Client: How does a binder grip a site that mixes greasy side chains with a run of glutamates? My target is an ArsD family arsenic metallochaperone from Carnobacteriaceae.

Target: MKIEVFDKLVNETDDFDTRQEVQRVELILEGLGSLDSFETAYVVYGKDVFPEKVETLINEQTNNILPLTYIDDVLVKQSAHLTNEEFITHSGIEFSIEEEHEHDCNGGCCCGHHH

Starting minibinder: QRDRLAIFRGPNGIIIVASKKALKRAFRKARRMTKRKPITNFIIIFRSLGGSPIILPFSRKEFDDDFAKILDLLDQNLSDEEFDRRVEALRREQ

Backbone model:
Amino acid sequence: MKIEVFDKLVNETDDFDTRQEVQRVELILEGLGSLDSFETAYVVYGKDVFPEKVETLINEQTNNILPLTYIDDVLVKQSAHLTNEEFITHSGIEFSIEEEHEHDCNGGCCCGHHH
Amino acid sequence: QRDRLAIFRGPNGIIIVASKKALKRAFRKARRMTKRKPITNFIIIFRSLGGSPIILPFSRKEFDDDFAKILDLLDQNLSDEEFDRRVEALRREQ
Repeated sequence: MKIEVFDKLVNETDDFDTRQEVQRVELILEGLGSLDSFETAYVVYGKDVFPEKVETLINEQTNNILPLTYIDDVLVKQSAHLTNEEFITHSGIEFSIEEEHEHDCNGGCCCGHHH
Repeated sequence: QRDRLAIFRGPNGIIIVASKKALKRAFRKARRMTKRKPITNFIIIFRSLGGSPIILPFSRKEFDDDFAKILDLLDQNLSDEEFDRRVEALRREQ
């Protein structure tokens, strides 16, 4: 199975949620791409070369259709990334994303409270 | 900033993909998983921003033998390339 994601350039000045979505998608694509039956790519407009059919689509409908996800050369999603469940459904590979909280508990509220 | 793990169940074992910041947690997660399930193989994958992915495959035995040494290497703030070389050196000792 081939999974290709075409996206806008996302940099340090973009909002946190946008950067986190790209991180999520890149982690998923790297994990799937490590399996022998999968080829994956994350392709950035203006940094990487887009295939002619993708360039044609952008020229006809503007950058607002990004991100695009193709599976075996079929467009399956536009204007948003696949969710974790959509990745699982299309790939048939079960996975989960674990996140670590960046916040400490406020002082004694979580750690020092007796209840 | 969130540090993330993606945990995949492959046909031959578990694949964990981590950001560089989450790498120590990835190895600890793999350790906990080996205590609960009969997992025979692991693959741990990471990269620094702008770098190529580093792929670290382990058998169960290799992982068990090298776990503490790998955690020590992670505390040394090595470059991705040097860390990869040092982990490969542990594998060659077996």

Consultant: It has to cover nonpolar surface while leaving polar groups with partners or water. Every structure and binding change here is computed, not measured.

Client: What does Asp3Glu do in the binder's opening loop?

Consultant: It is predicted to bind better and becomes the current lead. Either residue makes a backbone hydrogen bond with target Glu100. Binder Gln1 gains a hydrogen bond to target Arg19, while binder Arg2 loses its salt bridge to target Glu99, so the benefit may be indirect.

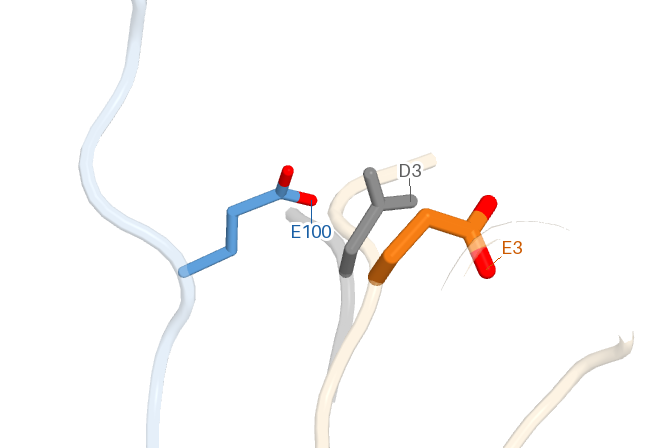
Asp3Glu near target Glu100, with the old side chain gray, the new one orange and target residues blue. Each close-up shows one of several predicted models, with close polar atoms joined by dashes; some don't hold up in repeat predictions, and the text doesn't count them.

Client: And adding Arg4Leu/Phe42Leu/Phe67Tyr?

Consultant: This is predicted to bind far better, and all three mutations join the current lead. Arg4 hydrogen-bonds to target Gln20 and forms a salt bridge with Glu99. Leucine gives up those bonds but still packs against target Gln20, Ile97 and Glu99, adding Gln23, Arg24 and a backbone hydrogen bond to Gln23. Binder Glu3 also bonds to that glutamine. Leucine plausibly suits the carbon-rich stems of these side chains. Binder positions 42 and 67 make no lasting target contact, but this step cannot apportion credit.

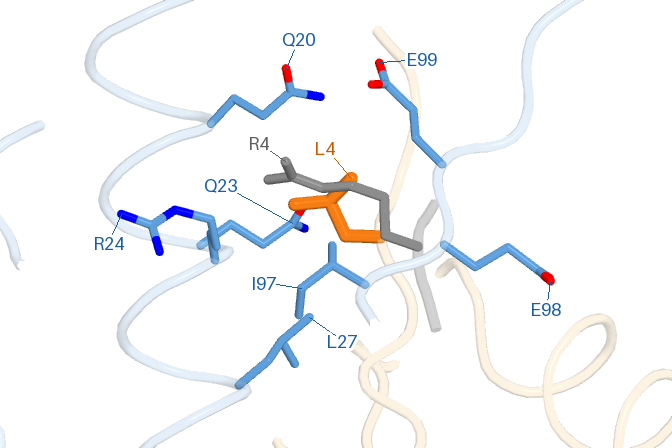
Arg4Leu among target Gln20, Gln23, Arg24, Ile97 and Glu99.

Client: What about Gln1Trp/Arg2Leu/Arg9Pro?

Consultant: Predicted binding is worse, so the current lead stays. Trp1 rests on target Arg19, Leu2 trades target Glu99 for Phe16 and Gln20, and Pro9 meets target Ile93. However, both hydrogen bonds to target Gln23 disappear, and binder Glu3 sits near the like-charged target Glu100, perhaps outweighing the new packing.

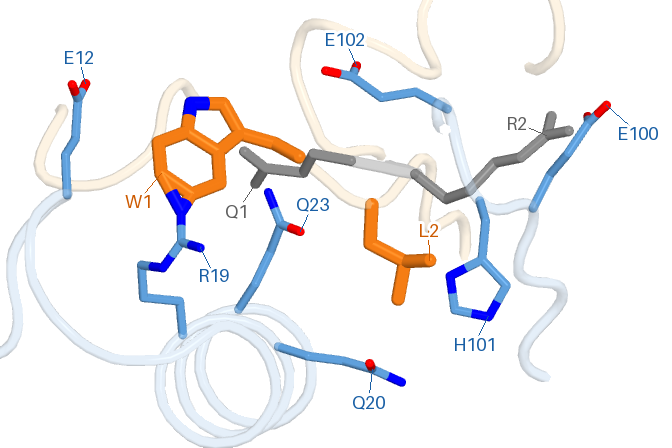
Gln1Trp/Arg2Leu near target Arg19 and Gln20.

Client: How does Leu4Gly/Leu5Arg/Ile54Ser fare?

Consultant: It is predicted to bind far worse, with no reliable placement on the target. Glycine removes Leu4's packing and probably loosens the loop. Leu5 pairs its backbone with target Glu98, and Ile54, lacking steady target contact, may support the fold. Any of these mutations could be responsible.

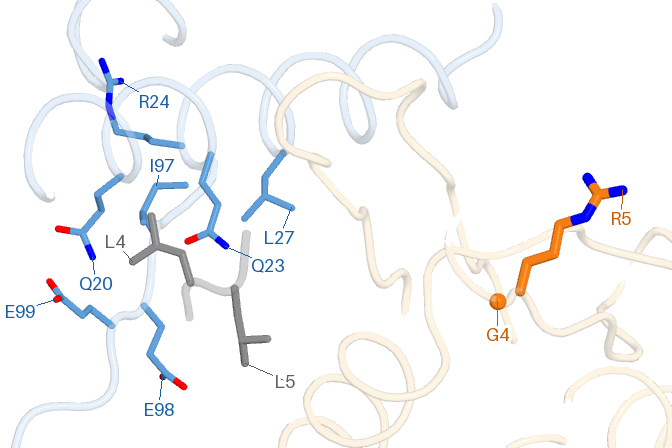
Leu4Gly/Leu5Arg overlaid on the current lead's pose, near target Gln23, Ile97 and Glu98.

Client: And Leu4Phe alone?

Consultant: Far worse binding is predicted, and the arrangement is uncertain. Phenylalanine is also hydrophobic, but its broad, rigid ring may not fit where leucine nestles between the target's helix and Ile97.

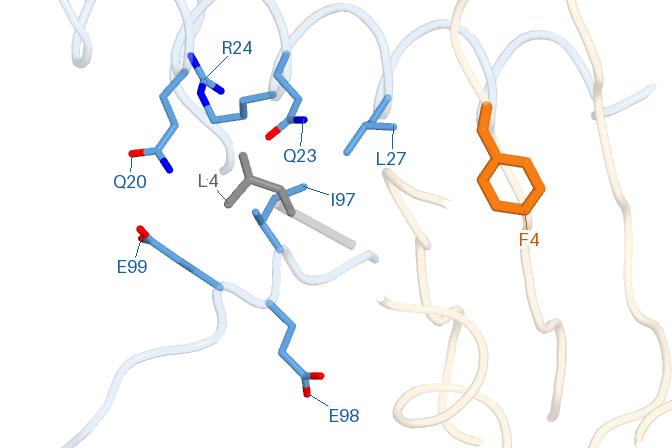
Leu4Phe superimposed on the current lead's pose, among target Gln20, Gln23 and Ile97.

Client: What happens with Leu4Ala/Ile45Val/Pro53Asp?

Consultant: That combination is expected to bind far worse. Alanine only grazes the target, losing leucine's packing and the bond to target Gln23. Val45 gains contact with target Glu30, but Asp53 puts a negative charge beside that glutamate, where proline was neutral. Lost packing and repulsion could both contribute.

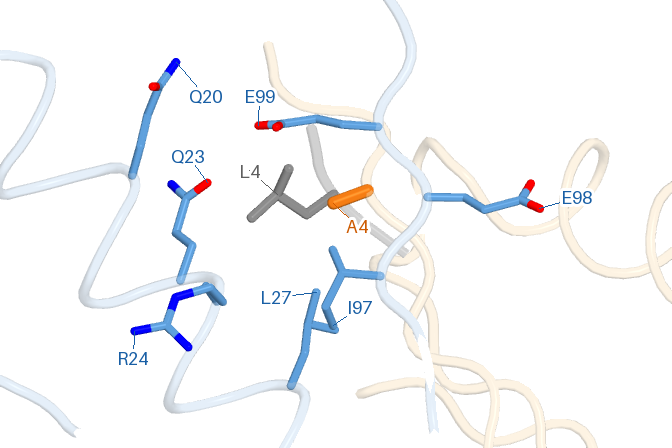
Leu4Ala near target Leu27, Ile97, Glu98 and Glu99.

Client: What of Ala6Thr, in the binder's first strand?

Consultant: The prediction is far worse binding, without a dependable pose. Alanine's methyl lies against target Leu27. Threonine probably crowds that spot and brings a hydroxyl onto nonpolar surface.

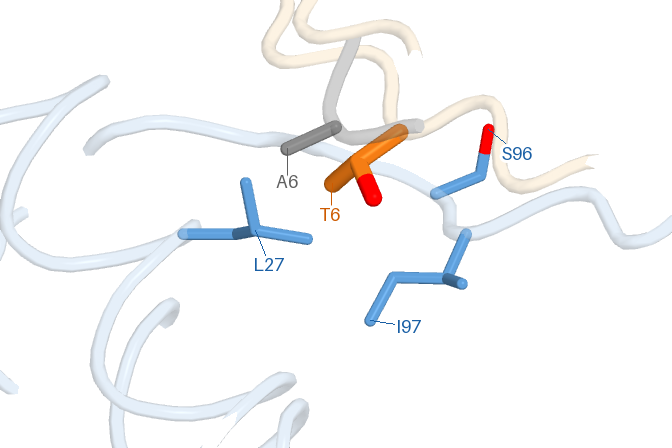
Ala6Thr beside target Leu27, Ser96 and Ile97.

Client: And Val17Arg, in the second strand?

Consultant: It too is predicted to bind far worse, and no clear complex emerges. Valine packs against target Leu27 and Glu30. Arginine could in principle pair with the glutamate, but its length and charge seem ill-suited beside the leucine.

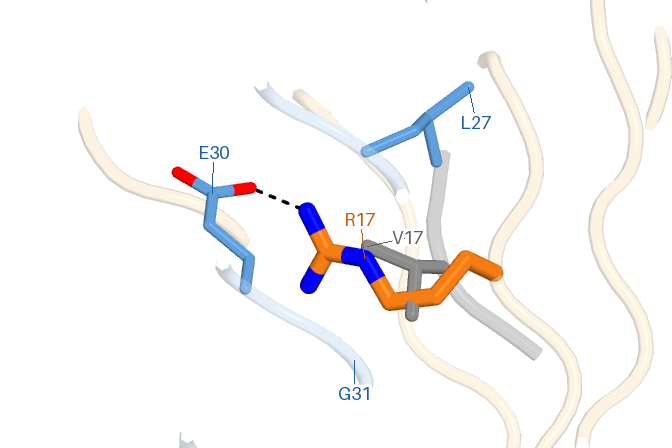
Val17Arg facing target Leu27, Glu30 and Gly31.

Client: How about Arg2Glu/Leu4Val/Arg25Val?

Consultant: Binding is computed to be far worse, with the placement unresolved. Arg2 lies against target Glu99, while Arg25, in the binder's first helix, forms a salt bridge with target Glu100 and bonds to Glu98's backbone. Removing both positive charges and adding a negative one likely hurts here, and valine also has less reach than Leu4.

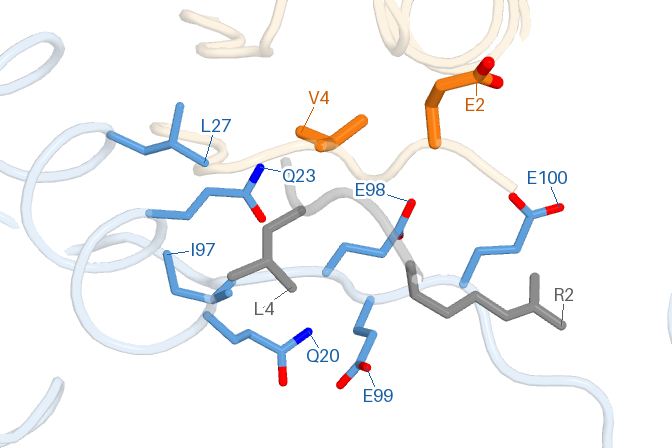
Arg2Glu/Leu4Val laid over the current lead's pose, near target Gln20, Gln23 and Glu99.

Client: What does Leu5Lys/Ile7Gln/Ser19Leu give?

Consultant: Far worse predicted binding, and no trustworthy pose. Leu5 and Ile7 pair their backbones with target Glu98 and Ser96, and Ile7 also packs on Glu98. Polar replacements may destabilize that strand, while leucine could crowd the spot where Ser19 skims target Gln23 and Leu27.

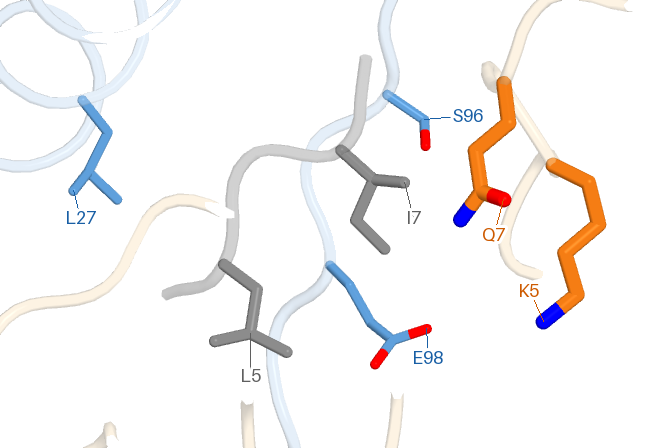
Leu5Lys/Ile7Gln overlaid on the current lead's pose, beside target Leu27, Ser96 and Glu98.

Client: And Arg60Glu, in the binder's second helix?

Consultant: It is predicted to bind far worse. Neither residue steadily touches the target. Binder Glu3 loses its bond to target Gln23, and binder Arg9 gains a backbone bond with target Glu94. These contacts hardly explain the drop, though extra negative charge may be unwelcome near an acidic target.

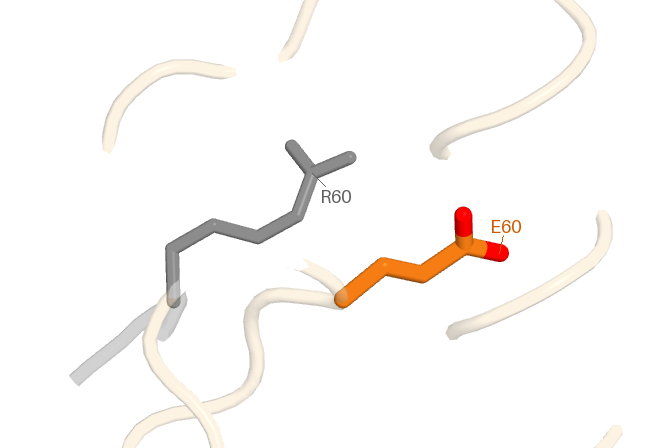
Arg60Glu with the earlier binder laid onto the new pose and no target residue close enough to draw.

Client: What about Ile15Val?

Consultant: Losing one methyl group makes predicted binding far worse. Both residues just brush target Ser34 and Leu35. Farther away, both bonds to target Gln23 vanish and binder Leu4 shifts from target Gln20 toward Leu27, suggesting that isoleucine helps seat the binder.

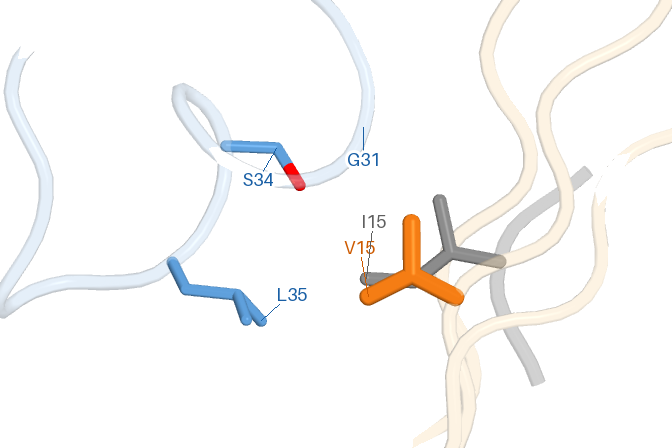
Ile15Val near target Gly31, Ser34 and Leu35.

Client: And Ile15Thr?

Consultant: This is also predicted to bind far worse. The light touch on target Leu35 goes, as do both bonds to target Gln23. Since nonpolar valine suffers too, lost bulk is a likelier shared cause than polarity.

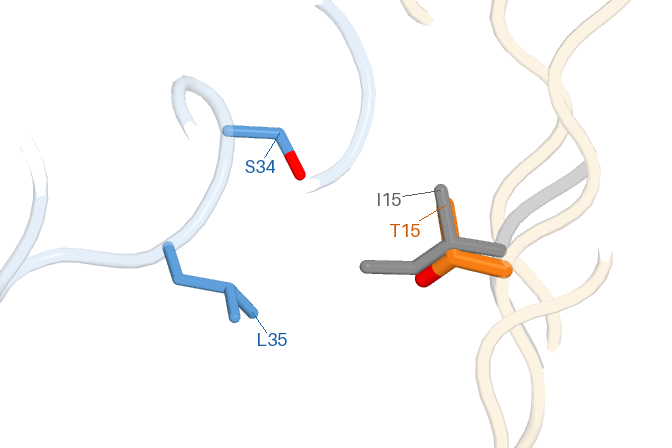
Ile15Thr beside target Ser34 and Leu35.

Client: How does Glu3Gln/Ala6Asn/Ile7Tyr do?

Consultant: Expected binding is far worse, and the binder's position is unclear. Glutamine could still hydrogen-bond to target Gln23, but asparagine brings a larger, polar group to Ala6's contact with target Leu27, and tyrosine puts a ring where Ile7 meets target Glu98. Their effects cannot be separated.

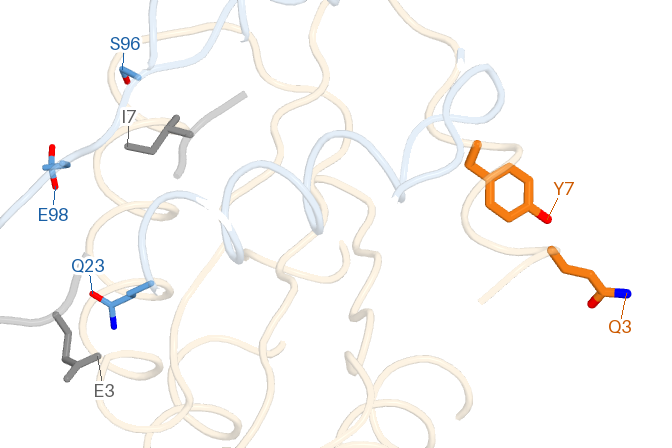
Glu3Gln/Ile7Tyr superimposed on the current lead's pose, near target Gln23, Ser96 and Glu98.

Client: What about Lys29Phe/Thr34Ala/Pro53Trp?

Consultant: The variant is predicted to bind far worse, with no convincing docked arrangement. Phenylalanine cannot replace Lys29's salt bridge to target Glu98, and tryptophan may be too large for Pro53's place against target Glu30. Binder Thr34 has no persistent target contact.

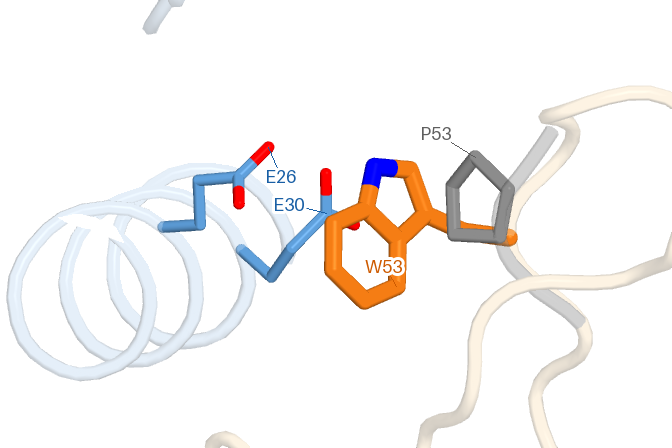
Pro53Trp laid over the current lead's pose, near target Glu26 and Glu30.

Client: And Glu3Gln/Leu5Asn/Ile7His?

Consultant: Predicted binding is far worse, although the strand pairing survives. Gln3 trades target Gln23 for a backbone bond with Glu100, Asn5 also bonds to that glutamate, and binder Arg9 pairs with target Glu94. His7 lacks isoleucine's packing on target Glu98. The added hydrogen bonds apparently fail to compensate for the losses.

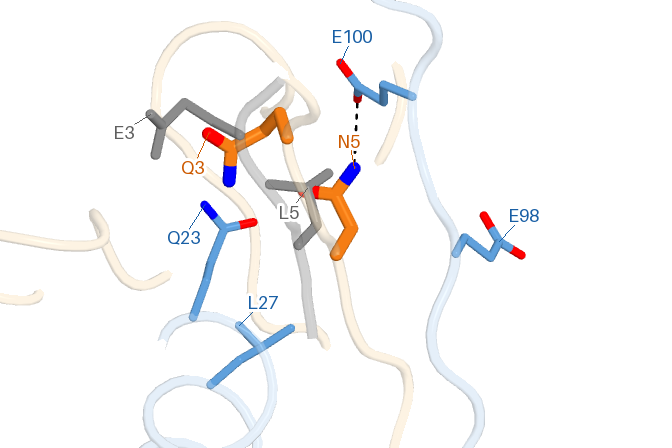
Glu3Gln/Leu5Asn near target Gln23, Leu27, Glu98 and Glu100.

Client: Which design comes out best overall?

Consultant: The one carrying Asp3Glu/Arg4Leu/Phe42Leu/Phe67Tyr. It is predicted to bind far better than the start, with a confidently modelled interface.

Final sequence: QRELLAIFRGPNGIIIVASKKALKRAFRKARRMTKRKPITNLIIIFRSLGGSPIILPFSRKEFDDDYAKILDLLDQNLSDEEFDRRVEALRREQ

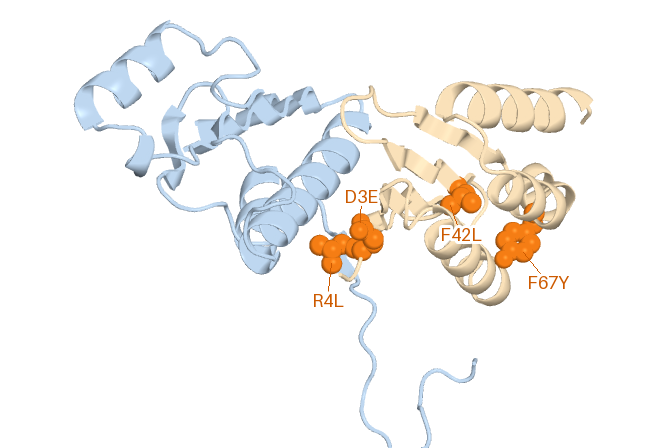
The final complex, with the target pale blue, the binder pale orange and side chains differing from the start as orange spheres.

Client: So what does this target want?

Consultant: The predictions favor a binder strand paired with target Ser96 and Glu98, with Leu5 and Ile7 kept hydrophobic. On the binder, they favor leucine at position 4, hydrogen bonds from Glu3 and Leu4 to target Gln23, small Ala6 and compact Val17 against target Leu27, and full-sized Ile15. Binder Phe8 covers target Ile28, Gly31, Leu32, Ile93 and Phe95, though no step varies it.

Around that core, the preferred design sets binder Arg25, Lys29 and Arg47 against target Glu100, Glu98 and Glu30, respectively. The predictions argue against a ring at binder position 4, bulkier polar groups at 6 and 17, shortening 15, and making 60 acidic. Shrinking Leu4, removing those salt bridges or placing an acid beside target Glu30 also looks unfavorable, though that evidence comes only from combined mutations.